The target is the small ribosomal subunit protein bS20 from Bdellovibrionales.

Target sequence: MANHKSSVKRTRQTIKKQARNHVHKKEVGTFEKKLRAAISEKASDTALSLLKVFSKKINTAAQKGLFHQNKVARKVSRLAKQVNSLS

Starting nanobody, numbered sequentially along the chain: EVQLVESGGGLVRAGGSLRLSCAASLRTSSYEIIGFGWFRQDPGKEREFVAAIGWLTGRTSYPDSVKGRFTISKDNARNAVYLQMNNLKPEDTAVYYCAVRLIDLRLIEFKGYWGQGTQVTVSS

Folding the sequences together gives this model.
Amino acid sequence: MANHKSSVKRTRQTIKKQARNHVHKKEVGTFEKKLRAAISEKASDTALSLLKVFSKKINTAAQKGLFHQNKVARKVSRLAKQVNSLS
Amino acid sequence: EVQLVESGGGLVRAGGSLRLSCAASLRTSSYEIIGFGWFRQDPGKEREFVAAIGWLTGRTSYPDSVKGRFTISKDNARNAVYLQMNNLKPEDTAVYYCAVRLIDLRLIEFKGYWGQGTQVTVSS
Repeated sequence: MANHKSSVKRTRQTIKKQARNHVHKKEVGTFEKKLRAAISEKASDTALSLLKVFSKKINTAAQKGLFHQNKVARKVSRLAKQVNSLS
Repeated sequence: EVQLVESGGGLVRAGGSLRLSCAASLRTSSYEIIGFGWFRQDPGKEREFVAAIGWLTGRTSYPDSVKGRFTISKDNARNAVYLQMNNLKPEDTAVYYCAVRLIDLRLIEFKGYWGQGTQVTVSS
């Protein structure tokens, strides 16, 4: 009754999607770590550049459903306040 | 890869002016520029910071030795920065280096590149 070839294809497709999602989430996390480090070091120009990149990356990921958009907006807002306080 | 092309150096009398230029040639769109700086070096000495400009903020920074005499500016469309040097003194004689700091978005790494340097000689 179950189509074995269809089941294998769906499993393989799920693994590929999970791998892509993991890479995207890891990328966002890496930029967040660098942004927070730049804020801690009070490196204002570095922090502003990283905020620009981080905001773009996390919003794109949220549009793909990898993060809740309300949580993304709140995180970006809080980090932007911290970056702006360095200038 | 990034290439920096410096120009504008030369020989000038004390009290004179020179304008240095530096343009970055970015071979890929995966770079995000953080800022540019100018440094100078006499033989046998460490490189001395001269000026910096933030790429997004336009915020500038100078040491006391050049403050009020040197002005860094930028042209974002050309990926270029300039150093206007006024009221030059013999102690300003050095090789001047342009530097860029950027983020490699693919590798998620900071990278820095130096130009080859341009000689500035201020005669008394």

All structures and binding outcomes here are computed predictions, and none was tested experimentally.

The first trial was F110P, and the variant's affinity was estimated to be far lower than that of the parent, meaning the best design so far. F110, in the nanobody's CDR3, had rested against the target's T46 and L50. With proline, the complex could not be modelled reliably. Proline has less reach and restricts the backbone, either of which could have unsettled the loop.

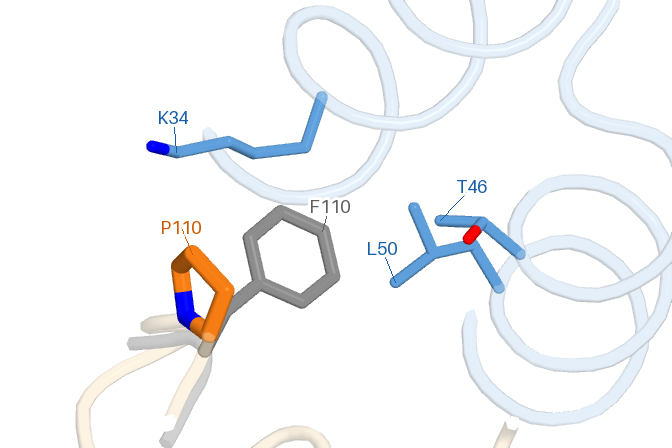
F110P near the target's K34, T46 and L50, with the old side chain in gray, the new one in orange and target residues in blue. The close-ups each come from a single predicted structure, whose polar contacts are dashed; a bond that most other predictions lack is treated as absent in the text.

What I33L/T57N did in trial 2, basically, was sharply reduce predicted binding. I33 in CDR1 had only grazed the target's S49, while T57 in CDR2 hydrogen-bonded to its D45. The variant had no dependable binding position. Asparagine may have placed its polar group poorly for D45, but the two mutations were not separated.

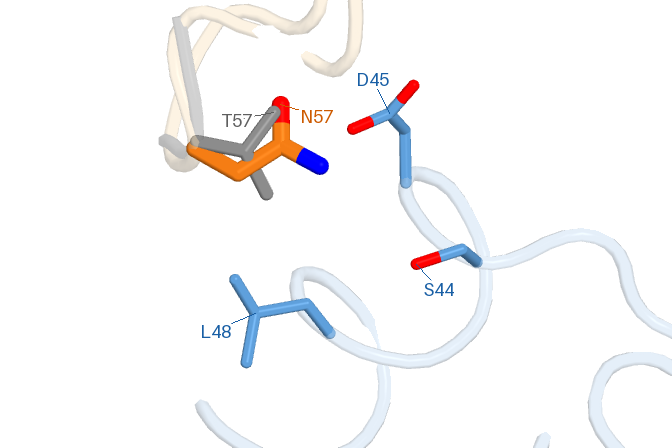
T57N near the target's S44, D45 and L48, with the variant laid onto the parent's pose.

Predicted binding after L56M, in trial 3, was greatly reduced. L56 in CDR2 had lain against the target's L48 and S49, and the methionine variant could not be placed with confidence. Both side chains are hydrophobic, so leucine's shorter, branched shape probably mattered.

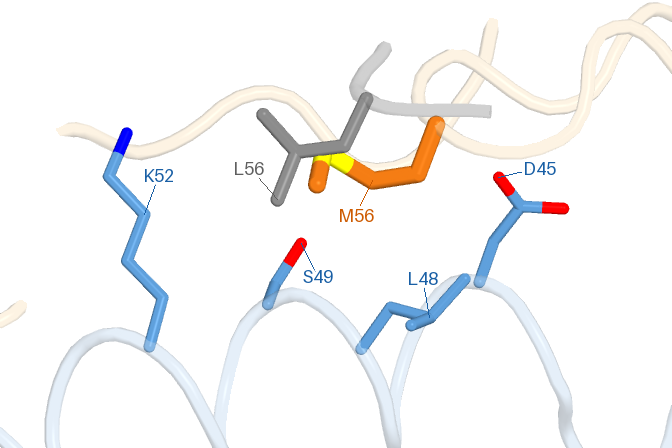
L56M beside the target's D45, L48, S49 and K52.

When I108L/F110N went into the binder in trial 4, modelled affinity fell. I108 in CDR3 had nestled among the target's E27, T30, F31 and K34, with a backbone hydrogen bond to K34, and F110 had covered T46 and L50. No trustworthy complex emerged. Reshaping one hydrophobic contact and making the other polar could each have cost something.

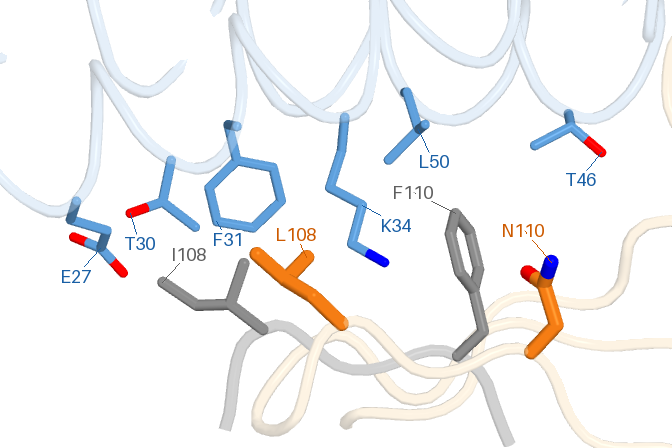
I108L/F110N with the target's E27, T30, F31, K34, T46 and L50.

Introducing E32D/I34F in trial 5 greatly decreased predicted affinity. In CDR1, E32 had lain along the target's K52 and V53 and formed a salt bridge with K52, while I34 sat against D45 and T46. The variant's placement was uncertain. Aspartate keeps the charge but shortens the reach, and phenylalanine may have been too bulky.

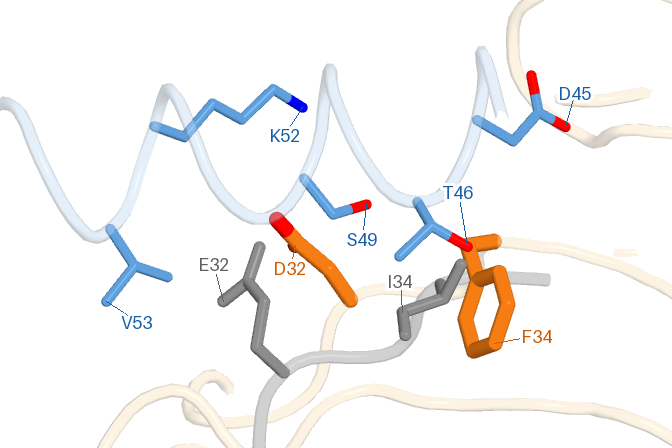
E32D/I34F near the target's D45, T46, S49, K52 and V53.

The binder with G54L, trial 6, was expected to bind far less avidly than the parent. G54 in CDR2 had just brushed the target's D45, and leucine left no credible docking arrangement. There may have been little room for a side chain, or the loop may have needed glycine's backbone freedom.

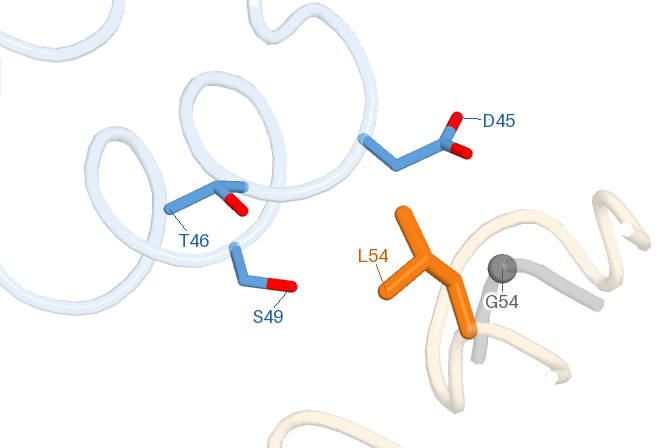
G54L near the target's D45, T46 and S49.

In trial 7, the S30D/I103L variant's affinity was estimated to be higher than the parent's. In CDR3, I103 had touched the target's L50, and leucine reached F31 as well. Position 30 in CDR1 made no lasting contact as either serine or aspartate. The wider hydrophobic contact may have helped, as might extra negative charge near a lysine-rich target, but neither mutation was tested alone. Both were carried forward.

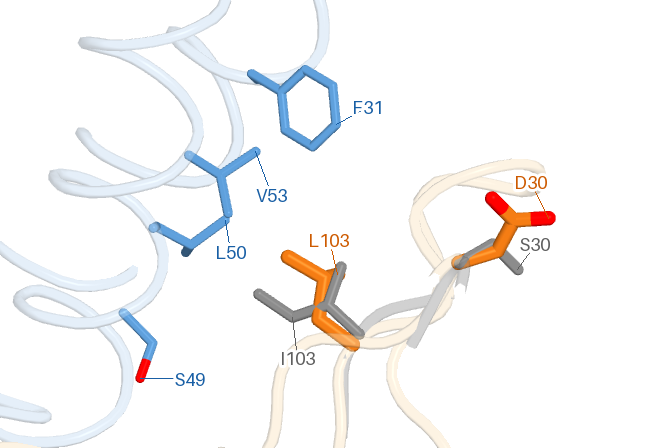
S30D/I103L with the target's F31, S49, L50 and V53.

What E32D/L56S did in trial 8 was cut predicted binding severely. In the new parent, L56 touched the target's K52 as well as L48 and S49, and E32 still paired with K52. The variant could not be positioned reliably, perhaps because both side chains meeting that lysine had been shortened.

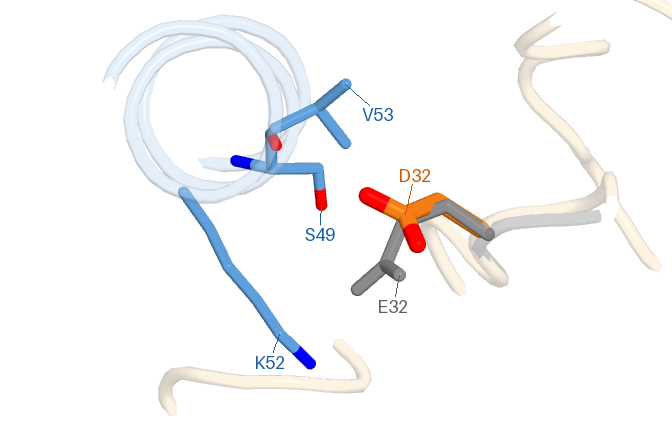
E32D near the target's S49, K52 and V53, with the variant superimposed on the parent's pose.

Binding after I34P/L56S, in trial 9, was predicted to be much weaker. The parent's I34 had leaned on the target's D45 and T46, and its L56 on L48, S49 and K52. With no convincing model of the variant, I can only suggest that it lost too much nonpolar surface along this helix.

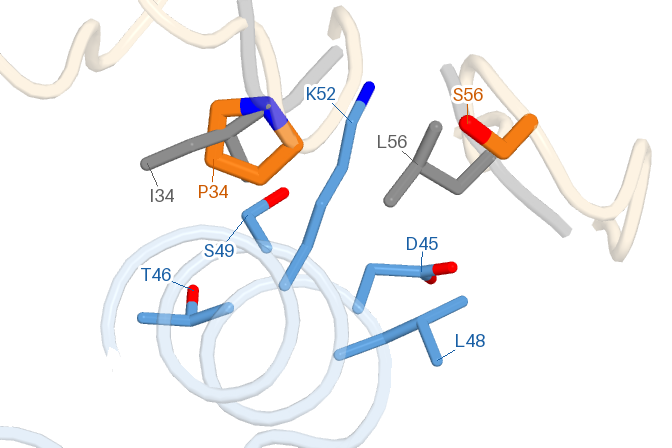
I34P/L56S beside the target's D45, T46, L48, S49 and K52.

With L56I in the binder for trial 10, computed affinity fell. Isoleucine kept the contacts with the target's L48 and S49 but lost K52, and the salt bridge from the nanobody's R59 to the target's D45 also disappeared. Moving the branch closer to the backbone apparently altered how CDR2 sat, even with size and hydrophobicity preserved.

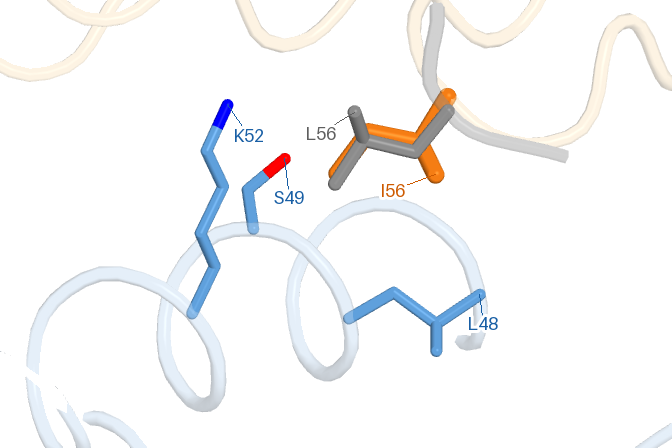
L56I against the target's L48, S49 and K52.

Introducing G54T/R101N in trial 11 decreased predicted affinity substantially. G54 had been in marginal contact with the target's D45, and R101 in CDR3 had hydrogen-bonded to T46. The variant's binding mode was unresolved. Threonine added bulk where leucine had already fared badly, and asparagine was probably too short to stand in for arginine.

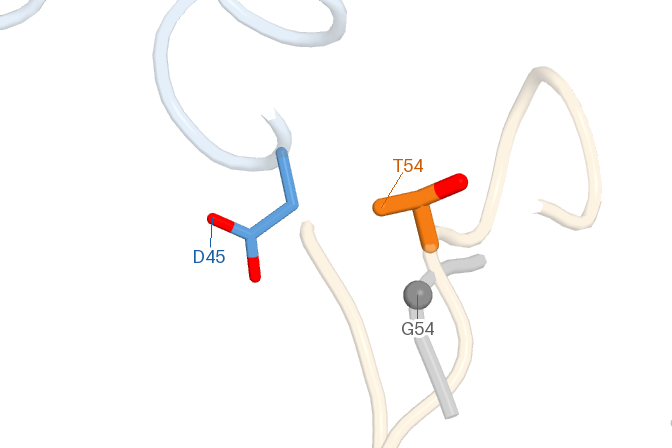
G54T beside the target's D45.

The binder with T57S, trial 12, was expected to bind more avidly than the parent. Serine kept the hydrogen bond to the target's D45, while the neighboring L56 lost its contact with S49. Those contacts don't explain the gain, though shedding a methyl group may have let the hydroxyl sit more comfortably. T57S was carried forward.

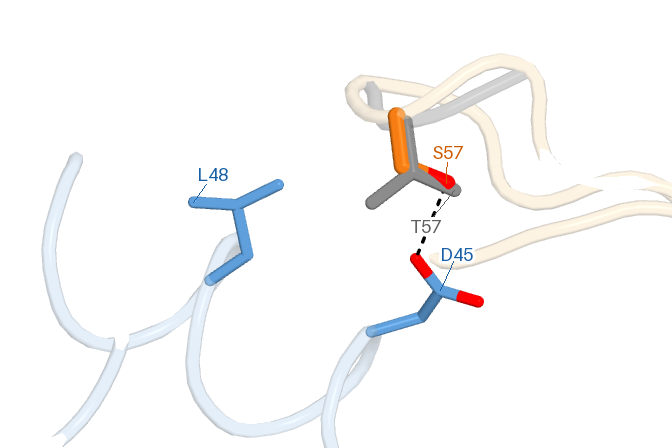
T57S with the target's D45 and L48.

In trial 13, the E32V/L103N variant's affinity was estimated to be far below the parent's. Valine removed the charge that had paired with the target's K52, and asparagine put a polar amide where leucine had met F31 and L50. No dependable complex was obtained, and either chemical mismatch could have been responsible.

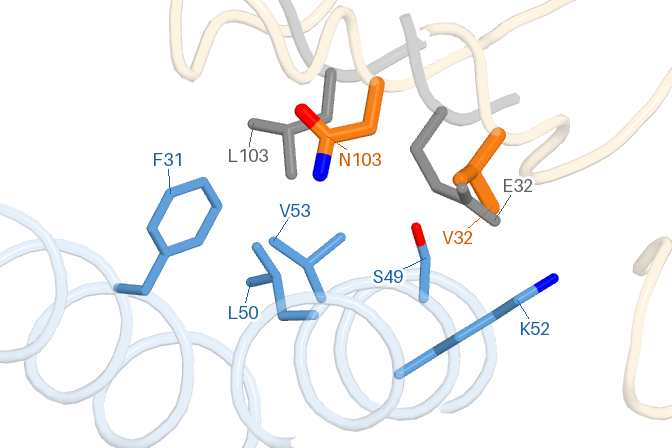
E32V/L103N near the target's F31, S49, L50, K52 and V53.

What L103I/F110L did in trial 14 was boost predicted binding. Back as isoleucine, residue 103 gave up the target's F31, kept L50 and picked up S49. Leucine at 110 kept T46 but no longer reached L50. The contacts offer no obvious reason for the gain, although the two side chains may have fitted better together. Evidently, touching F31 from position 103 was not essential. Both mutations entered the parent.

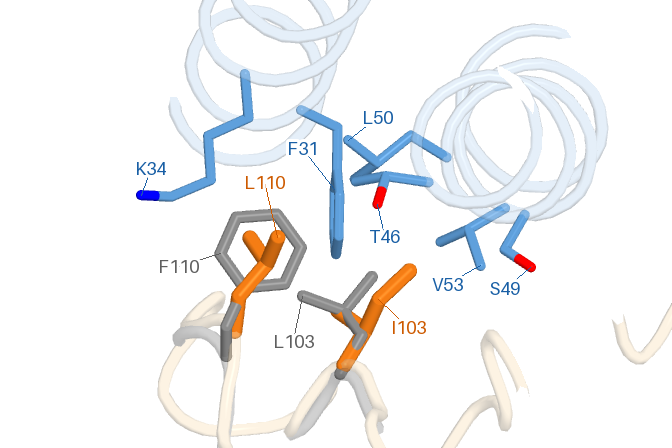
L103I/F110L with the target's F31, K34, T46, S49, L50 and V53.

Modelled binding after L56D/R59H, in trial 15, was greatly reduced. Aspartate traded leucine's contacts with the target's L48 and K52 for a salt bridge to K52. In the same loop, R59 had hydrogen-bonded to the target's S44 and formed a salt bridge with D45, whereas the shorter, mostly neutral histidine held no stable contact. A backbone hydrogen bond from the nanobody's I33 to the target's S49 went too. The new charge pair apparently could not cover those losses.

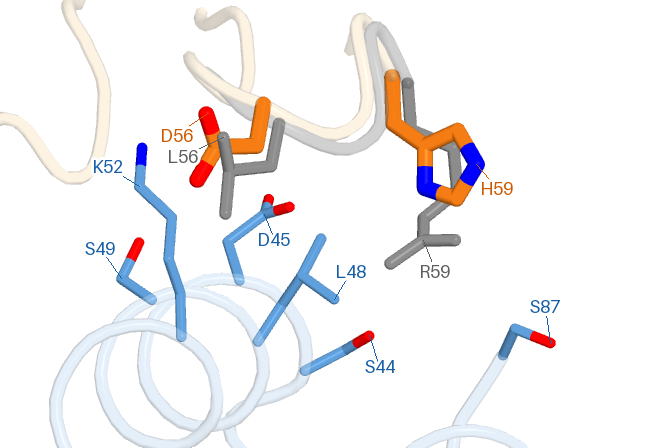
L56D/R59H near the target's S44, D45, L48, S49 and K52.

When I34P/L56S was tried again in trial 16, now on the updated parent, predicted affinity fell. This time the contacts could be read. Proline kept the target's T46 but exchanged D45 for S49, and serine lost K52 and only skimmed L48. The nanobody's I108 also lost its backbone hydrogen bond to the target's K34, suggesting that the disturbance spread to CDR3.

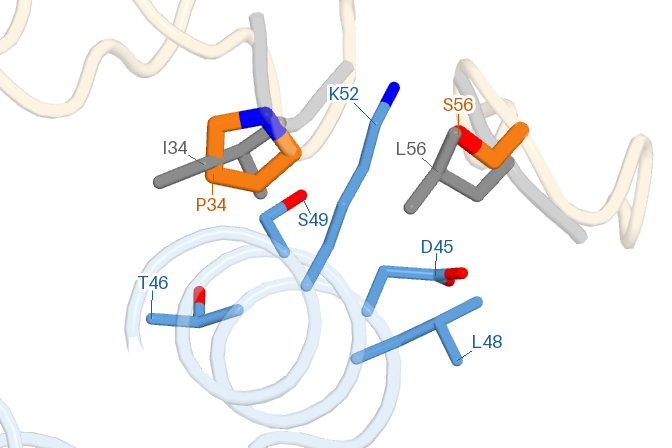
I34P/L56S with the target's D45, T46, L48, S49 and K52.

Introducing E32D/R101K in trial 17 greatly decreased computed affinity, although both charges were conserved. Aspartate lost the salt bridge to the target's K52 and barely reached V53. Lysine only grazed T46, without arginine's hydrogen bond. The nanobody's I34 and L56 gained contact with the target's S49, but I33 lost its backbone bond to it. Reach and geometry seem to have mattered beyond charge alone.

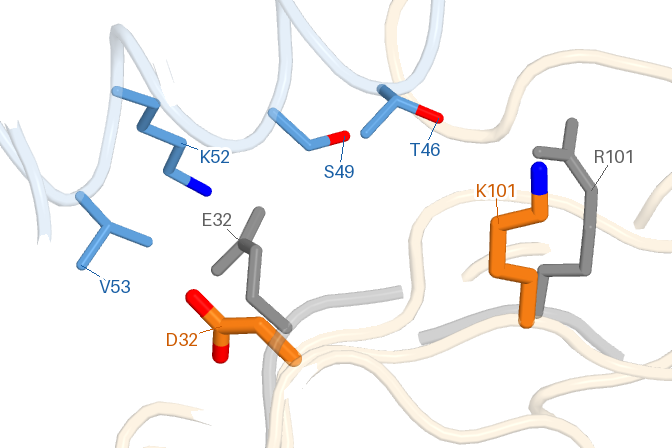
E32D/R101K near the target's T46, S49, K52 and V53.

The binder with L56F/S57N, trial 18, was expected to bind far less avidly than the parent. L56 had rested on the target's L48 and K52, and S57 had hydrogen-bonded to D45. The variant could not be docked with any certainty, possibly because enlarging two adjacent side chains crowded CDR2.

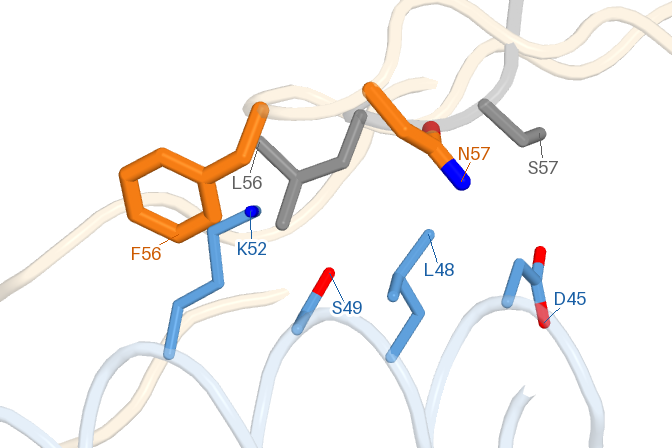
L56F/S57N beside the target's D45, L48, S49 and K52.

In trial 19, the L56S variant's affinity was estimated to be lower than the parent's. Serine lost leucine's contacts with the target's L48 and K52, leaving just a faint touch on S49. Tested alone, it was enough to weaken the modelled interface, presumably by removing the nonpolar surface that had covered those side chains.

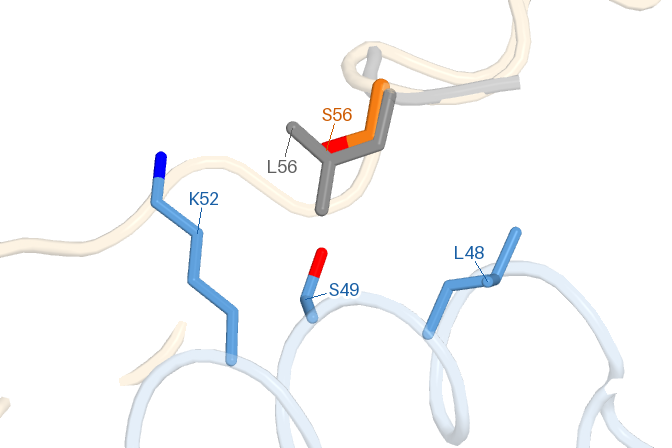
L56S near the target's L48, S49 and K52.

The best design overall was therefore the one from trial 14, carrying S30D, T57S and F110L, with position 103 back at isoleucine. It had a confidently modelled interface and was predicted to bind far better than the starting nanobody.

Final sequence: EVQLVESGGGLVRAGGSLRLSCAASLRTSDYEIIGFGWFRQDPGKEREFVAAIGWLSGRTSYPDSVKGRFTISKDNARNAVYLQMNNLKPEDTAVYYCAVRLIDLRLIELKGYWGQGTQVTVSS

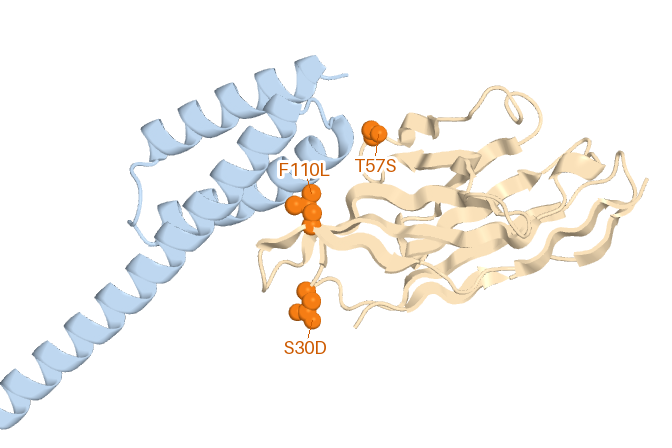
The whole final complex, with the target in pale blue, the nanobody in pale orange and side chains that differ from the start as orange spheres.

For this target, the predictions favor hydrophobic side chains of the right shape across its helices, bordered by well-placed polar groups. In CDR3, that means I108 against the target's E27, T30, F31 and K34, L105 against F31 and V53, isoleucine or leucine at 103 over L50, and leucine at 110 by T46. L105 was never varied, so its role rests on contacts alone. In the other loops, the models favor I34 against the target's D45 and T46, and specifically leucine at 56 against L48 and K52, where methionine, isoleucine and serine each did worse on their own.

On the polar side, they favor glutamate at 32 to reach the target's K52, serine at 57 for D45, arginine at 59 for S44 and D45, and arginine at 101 for T46. Backbone hydrogen bonds from the nanobody's I33 and I108 to the target's S49 and K34 complete the interface.

The predictions argue against proline at 110, added bulk at G54 and replacing L56. With less certainty, since these changes came in pairs, they also disfavor shortening the charged side chains, proline or phenylalanine at 34, and asparagine at 57, 103 or 110.